Designing a minibinder against a nuclear transport factor 2 family protein

The target is a nuclear transport factor 2 family protein from Pseudomonadota, possibly a single domain of it.

Target sequence: MRGSLMSSKFFENYLDELRARHDIEDTLKRFIRGIDRQDWQLALSTYHEGALDEHGFFNGPADEFLERVAQAHTHQEHSMHFMSNLLIDFLARDIAVVESYFLVFQRFGSKAAGVVQGNSGVRKYAIARYIDRFEERHGMWRVAHRVLILGDMQEEQITSPLAMPAGFVMQKHSMEDHLYQALGA

The starting binder has 92 residues: GVSAEDKAEVVELARQFVAAAQDGDEDAAQDALEQILEILEDEPTFVLRDKSVDVVKTEEALVVTVEGLSYEVPLNQRDGGRLQFRPVYLWI

Predicted structure:
Amino acid sequence: MRGSLMSSKFFENYLDELRARHDIEDTLKRFIRGIDRQDWQLALSTYHEGALDEHGFFNGPADEFLERVAQAHTHQEHSMHFMSNLLIDFLARDIAVVESYFLVFQRFGSKAAGVVQGNSGVRKYAIARYIDRFEERHGMWRVAHRVLILGDMQEEQITSPLAMPAGFVMQKHSMEDHLYQALGA
Amino acid sequence: GVSAEDKAEVVELARQFVAAAQDGDEDAAQDALEQILEILEDEPTFVLRDKSVDVVKTEEALVVTVEGLSYEVPLNQRDGGRLQFRPVYLWI
């Protein structure tokens, strides 16, 4: 068994396998960047055309899913997703099952659904996993089918005026985030 | 099935429901929900997706989304004859 600790049987060499693994991981990270900054073109680019997303109350085409996510994110003031525990299991040279864990922290403003009158908003915390089918098409690994597995969630009303420390560069839930300035956009 | 005219009315009622829910107007919210369910009374399941308005009915629940604001309405859990509804925040 060639490099039995490190090699997949579907790849001719380890470098090609590492490139595939890197593309998969980068794709997941770009999805997170997209949704956390309302960069929906970037988020959509992480799916193959015709991909499916199963998200509990919505199960269907990924582009239709993201249209709805985009509308919901207009009510969010802050969104951060933290990915961890990434595992990639190749089923073929061009097919992988990919498991990822997410910690999700979102803050919704006073106009969001269910905010008690007079409160500043709602904080939502969730833990979840994605089970993704990734496929390589035309040299690119992207999501063909995603299933969200909800682990748990918690929410709390923000009962006092929201105050943030002065002097910090604050995260923006938009493409006005400092990242885009750093990238030269 | 549900006619195009009735689908347009469901869209308008969905907007009225979410607006009422946001305003804390329980009576208006109930009125809108009851009218939606009356239109859909012969539909054990139903899916309407019209731009920013989604109305999804199963035998157990109605889920109404308008412009990214979503509410779930359990259909078998009335309190004092009134439908209960709660916000749905799970959008990644």
């Amino acid at each position: 068994m060639r490099g039995s600790l490190m090699s997949s049987k579907f790849f001719e060499n380890y470098l090609d396998e590492l490139r595939a693994r890197h593309d998969i991981e980068d794709t997941l990270k770009r999805f997170i960047r997209g949704i956390d900054r309302q960069d929906w073109q970037l988020a959509l680019s992480t799916y193959h055309e015709g991909a499916l997303d199963e998200h509990g109350f919505f199960n269907g085409p990924a582009d239709e899913f993201l249209e709805r996510v985009a509308q919901a994110h207009t009510h969010q003031e802050h969104s951060m997703h933290f990915m961890s525990n990434l595992l990639i299991d190749f089923l073929a040279r061009d097919i992988a099952v990919v498991e990822s864990y997410f910690l999700v922290f979102q803050r919704f403003g006073s106009k969001a659904a269910g905010v008690v009158q007079g409160n500043s908003g709602v904080r939502k915390y969730a833990i979840a996993r994605y089970i993704d089918r990734f496929e390589e098409r035309h040299g690119m690994w992207r999501v063909a089918h995603r299933v969200l597995i909800l682990g748990d969630m918690q929410e709390e009303q923000i009962t006092s005026p929201l105050a943030m420390p002065a002097g910090f560069v604050m995260q923006k839930h938009s493409m006005e985030d400092h990242l885009y300035q750093a990238l030269g956009a | 099935g549900v006619s195009a005219e009735d689908k347009a009315e469901v869209v308008e009622l969905a907007r009225q429901f979410v607006a009422a829910a946001q305003d804390g107007d329980e009576d208006a919210a109930q009125d809108a929900l009851e009218q939606i369910l009356e239109i859909l009374e012969d539909e054990p399941t139903f899916v309407l997706r019209d731009k920013s308005v989604d109305v999804v009915k199963t035998e157990e629940a109605l889920v109404v989304t308008v412009e990214g604001l979503s509410y779930e309405v359990p259909l078998n859990q009335r309190d004092g004859g009134r439908l209960q509804f709660r916000p749905v925040y799970l959008w990644i």

The target's site combines helical residues, including R68, V69, A72 and H75, with strand residues such as F58, H81, V104, K124 and L148, and loop residues such as F57 and A113. Every structure and binding effect described here is a computational prediction, not a measurement. Each round changes the baseline, the best binder so far.

Round 1. What does D54S do in the binder's second strand?

Prediction: The modelled interface deteriorates. D54 lies against target R68 and forms a salt bridge with it, whereas the serine variant cannot be placed reliably. Losing that charge pair is a likely cause.

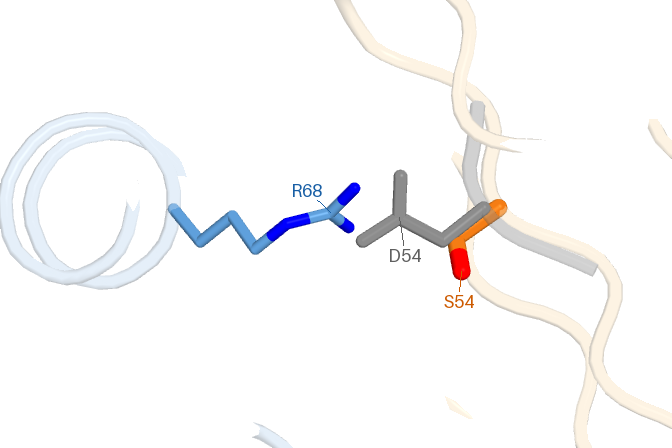
D54S beside target R68, with the old side chain gray, the new one orange and target residues blue. Dashes in these pictures mark polar contacts in a single prediction; the discussion ignores those that don't recur across predictions.

Round 2. What follows from R49E/Y71F, in the first and fourth strands?

Prediction: The pair makes the modelled interface deteriorate. Binder R49 rests on target F58, and binder Y71 on target A113, but the variant's position is uncertain. Either the charge reversal or the missing hydroxyl could be responsible.

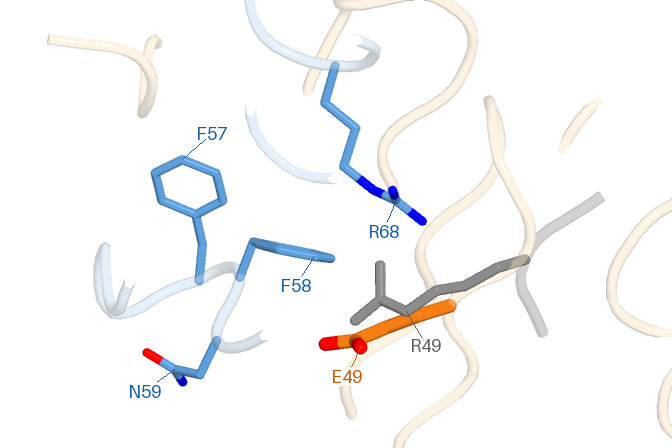
R49E with target F57, F58, N59 and R68.

Round 3. How does E67D/L69E fare, in a loop and the fourth strand?

Prediction: The modelled interface is essentially unchanged. Binder E67's backbone hydrogen bond to target H75 goes, and D67 only grazes target Q71. Where L69 leans on H75, E69 just brushes it and target A113, which binder Y71 also leaves. These losses do not explain the level result, and the baseline stays.

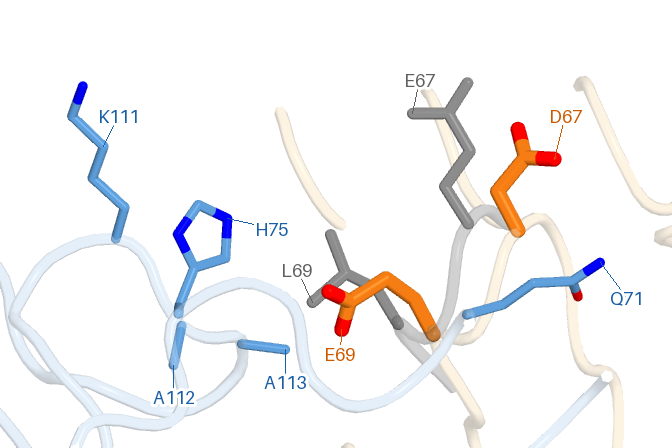
E67D/L69E with target Q71, H75 and A113.

Round 4. What happens with G68I in that loop?

Prediction: The modelled interface deteriorates sharply. Binder G68 skims target Q71, A72 and H75, and with isoleucine no dependable pose emerges. A side chain may crowd the target helix, or the loop may need a backbone shape that glycine adopts most easily.

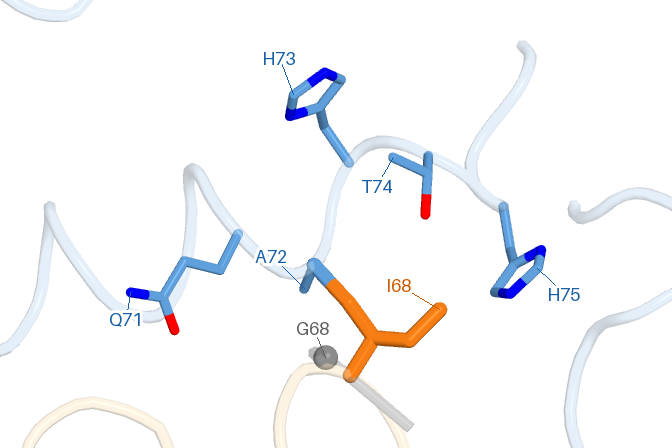
G68I with target Q71, A72 and H75.

Round 5. What comes of R49H/I92F, in the first strand and at the C-terminus?

Prediction: The modelled interface improves, and both changes enter the baseline. Binder H49 keeps arginine's contact with target F58. I92 makes only glancing contacts, whereas F92 settles against target V104, K124, A126, L148 and L150 and hydrogen-bonds to H81 through its backbone. Binder Y71 leaves target A113. A ring filling this largely hydrophobic pocket plausibly explains the gain, though neither change is tried alone.

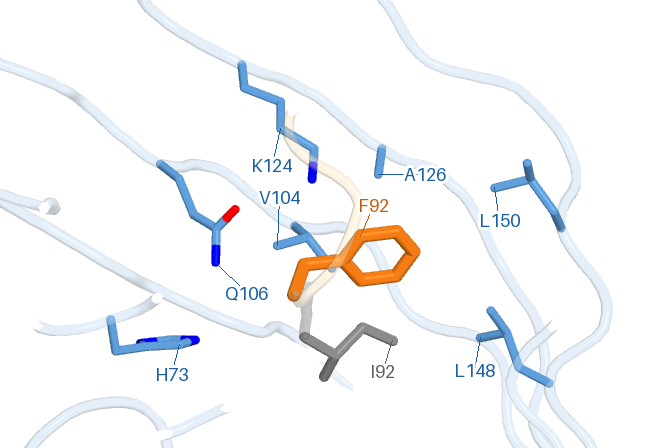
I92F with target V104, K124, A126, L148 and L150.

Round 6. Where does D54N/F92V lead?

Prediction: Here the modelled interface deteriorates. Neutral N54 loses the salt bridge to target R68. V92 leaves the phenylalanine's pocket for target H55, F65 and V69, with a backbone hydrogen bond to H73. Binder L69 and Y71 gain contact with target A113, but this apparently cannot offset the lost charge, the lost ring, or both.

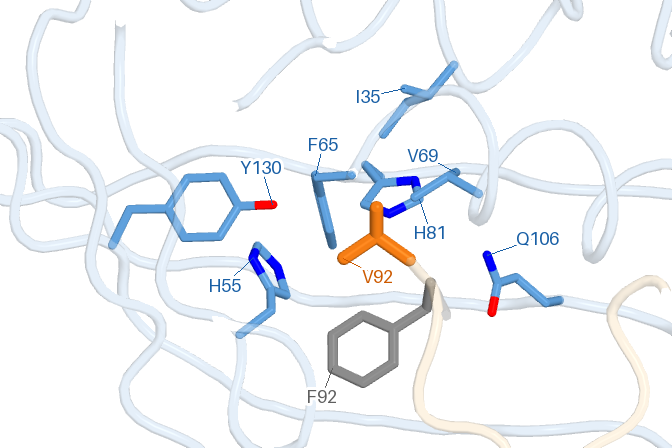
F92V with target H55, F65, V69 and H81.

Round 7. What is the effect of G68Q?

Prediction: The modelled interface deteriorates greatly. Glycine's light contact with the target helix gives way to an unresolved pose. Flexible, polar glutamine fares like isoleucine, suggesting that the trouble goes beyond hydrophobicity or branching.

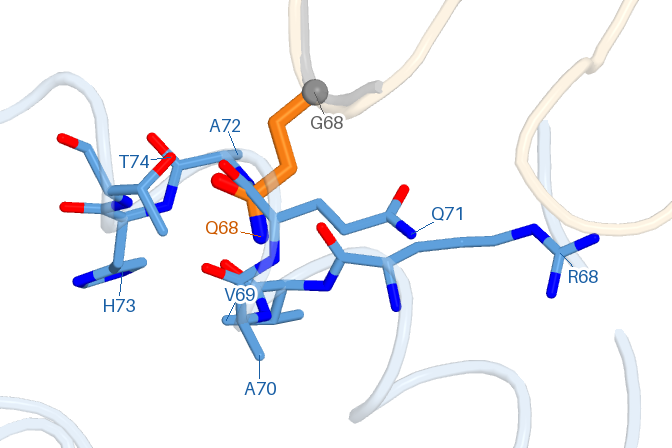
G68Q, laid onto the earlier design's pose, with target Q71, A72 and H73.

Round 8. What about E67D on its own?

Prediction: The modelled interface deteriorates. The shorter acid keeps the backbone hydrogen bond to target H75. Binder V63 and F92 gain contact with target F57 and H55 respectively, while binder Y89 loses target V122. These shifts offer no clear explanation.

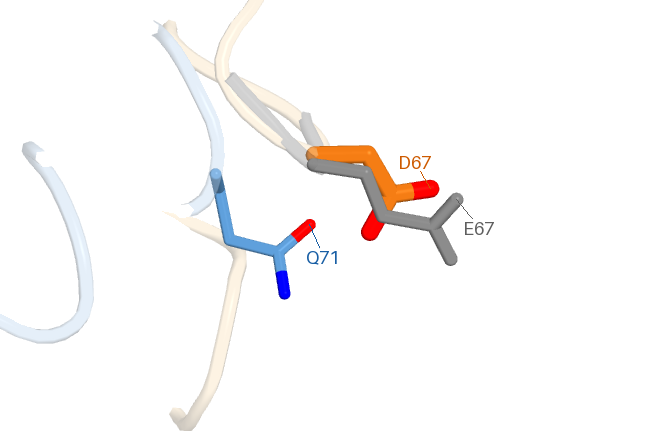
E67D with target Q71.

Round 9. How does the binder respond to E67I/F92M?

Prediction: The modelled interface holds about level, so the baseline stays. Binder I67 retains the backbone bond to target H75 and adds contact with Q71. M92 keeps only L148 among phenylalanine's packing partners, but its backbone hydrogen-bonds to target H73 and Q106 as well as H81. Gains and losses may cancel.

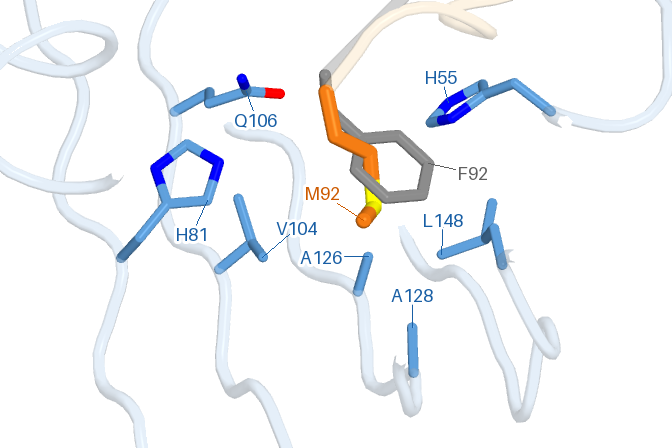
F92M with target H81, V104, Q106 and L148.

Round 10. What do the loop changes S52I/L90V bring?

Prediction: Together they make the modelled interface deteriorate. Binder I52 presses on target Q71, which serine hardly reaches. V90 keeps leucine's contact with target F57 and gains a backbone bond to H55, but loses M153. Elsewhere, binder V63 meets target F57 and binder Y89 leaves target V122. Valine's shorter reach may be the cost, though I52 could contribute.

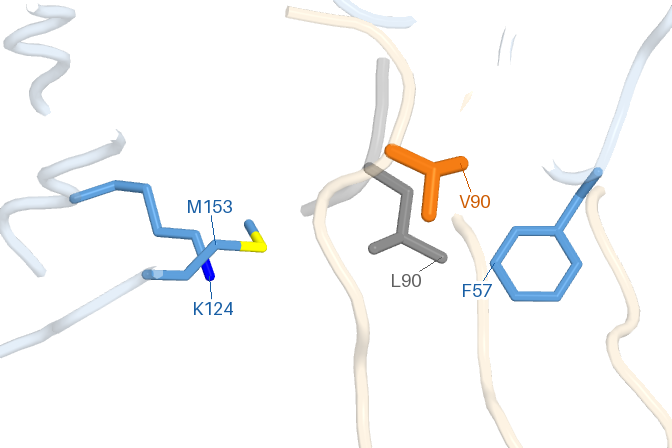
L90V with target F57, K124 and M153.

Round 11. What results from E67D/F92I?

Prediction: The modelled interface deteriorates. Binder D67 keeps the backbone bond to target H75, but I92 trades phenylalanine's snug fit and H81 bond for faint contacts. Target F57 loses binder W91 and gains binder V63. Since E67D alone is unfavorable, isoleucine's share is unclear.

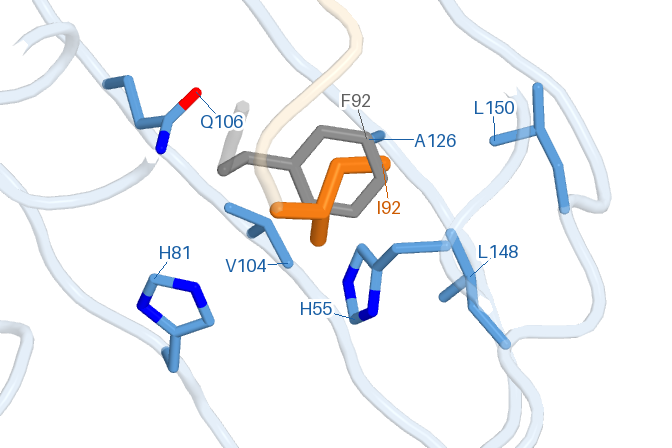
F92I with target H81, V104, A126, L148 and L150.

Round 12. How does G68K/L69V turn out?

Prediction: A large deterioration of the modelled interface follows. Binder G68 and L69 both lie by target H75, but the variant has no trustworthy placement. This fits the earlier glycine replacements, although valine's effect cannot be separated.

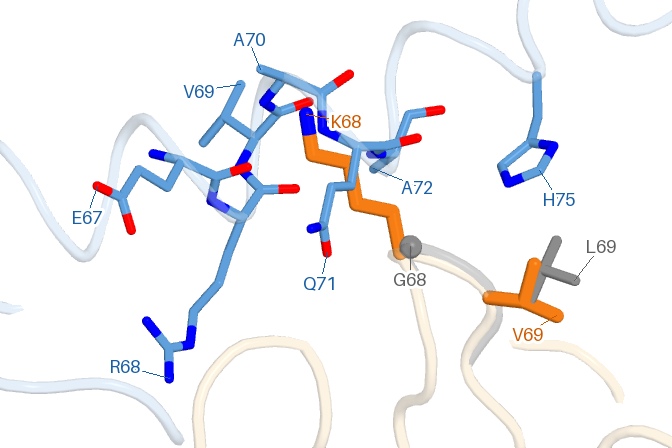
G68K/L69V, laid onto the earlier design's pose, with target Q71, A72 and H75.

Round 13. What does L90A/W91N do near the C-terminus?

Prediction: The modelled interface deteriorates severely. Binder W91 nestles among target F57, F58, F65, R68, V69 and A72, while N91 merely brushes other, polar residues. A90 keeps target F57 but loses M153. Binder F92 gains target H55 but loses A126, L150 and its H81 bond. Removing so much hydrophobic bulk probably unseats the tail.

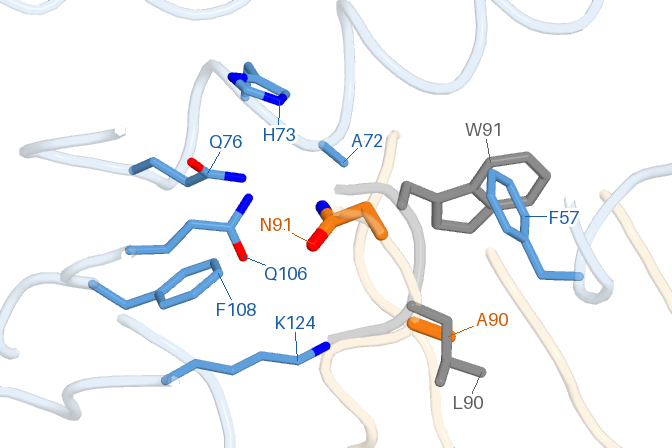
L90A/W91N with target F57, A72, H73 and Q106.

Round 14. What happens with Y89S in the same loop?

Prediction: The modelled interface improves, and S89 joins the baseline. Tyrosine contacts target F108, V122, K124 and E155 and hydrogen-bonds to A113 and K124, whereas serine only rests against K124. The lost contacts do not explain the gain; perhaps a smaller residue lets the tail settle more easily.

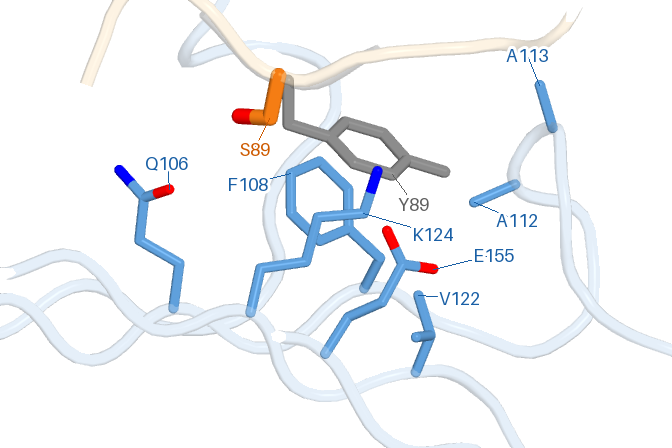
Y89S with target F108, A113, V122, K124 and E155.

Round 15. What follows from V47T/E72L, in the first and fourth strands?

Prediction: The modelled interface improves, and both changes are kept. Neither binder position touches the target steadily, before or after, though binder S89 gains contact with target F108. The effect may be indirect, through the binder's sheet, and cannot be assigned to either change.

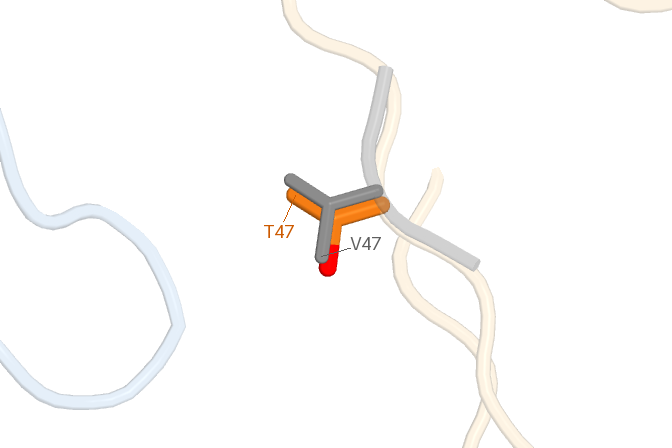
V47T, with no target residue close enough to be drawn.

Round 16. How does H49M/W91D fare?

Prediction: The modelled interface deteriorates markedly. Binder M49, like histidine, contacts target F58. D91 keeps only F57 and V69 of tryptophan's partners, while hydrogen-bonding to target H73 and K124. Binder S89 and F92 also gain hydrogen bonds, but K51 loses its backbone bond to target R68, D54 its packing against R68, and V56 its contact with F57. Polar bonds seem a poor substitute for the large ring, though M49 may contribute.

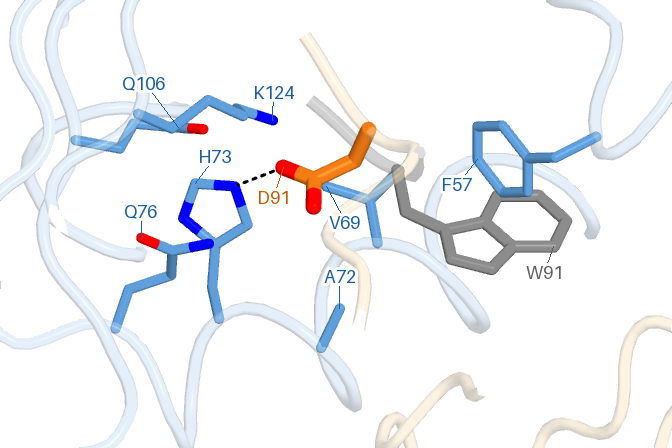
W91D with target F57, V69, H73 and K124.

Round 17. What does G68N do?

Prediction: The modelled interface deteriorates steeply, and glycine's slight contact with target Q71, A72 and H75 gives way to an uncertain pose. Asparagine often tolerates glycine-like backbone angles, so lack of room may matter, although backbone shape remains a possible cause.

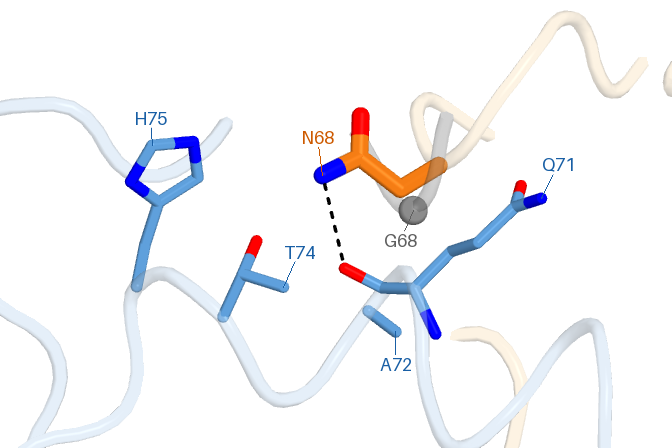
G68N with target Q71, A72, T74 and H75.

The best design overall is the baseline from round 15, carrying V47T/R49H/E72L/Y89S/I92F. Its modelled interface is confidently placed and greatly improved over the start.

Final sequence: GVSAEDKAEVVELARQFVAAAQDGDEDAAQDALEQILEILEDEPTFTLHDKSVDVVKTEEALVVTVEGLSYLVPLNQRDGGRLQFRPVSLWF

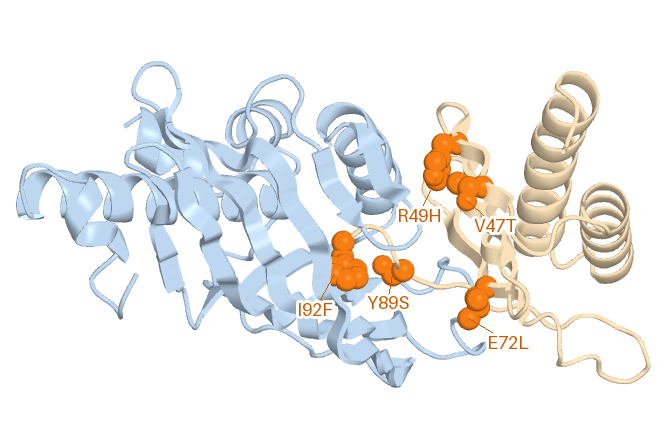
The final complex, with the target pale blue, the binder pale orange and side chains that differ from the start as orange spheres.

For this target, the predictions favor a large hydrophobic binder tail. L90 covers target F57 and M153, W91 fits between target F57, F58 and the helix bearing F65, R68, V69 and A72, and F92 fills the pocket of target V104, A126, A128, L148 and L150. Methionine at 92 holds level in one pairing, while variants with valine or isoleucine there do worse. Just before these residues, small S89, which finally hydrogen-bonds to target Q106, is preferred to tyrosine.

Outside the tail, the predictions favor acidic binder D54 opposite target R68, and glycine at binder position 68. Binder H49 rests on target F58 and binder L69 on target H75, while binder position 67 bonds to H75 through its backbone and need not be acidic. T47 and L72 help as a pair without steady target contact. The predictions argue against replacing the glycine, removing the charge at 54, shortening L90 or putting a small polar residue at 91, though the last two are seen only alongside other changes.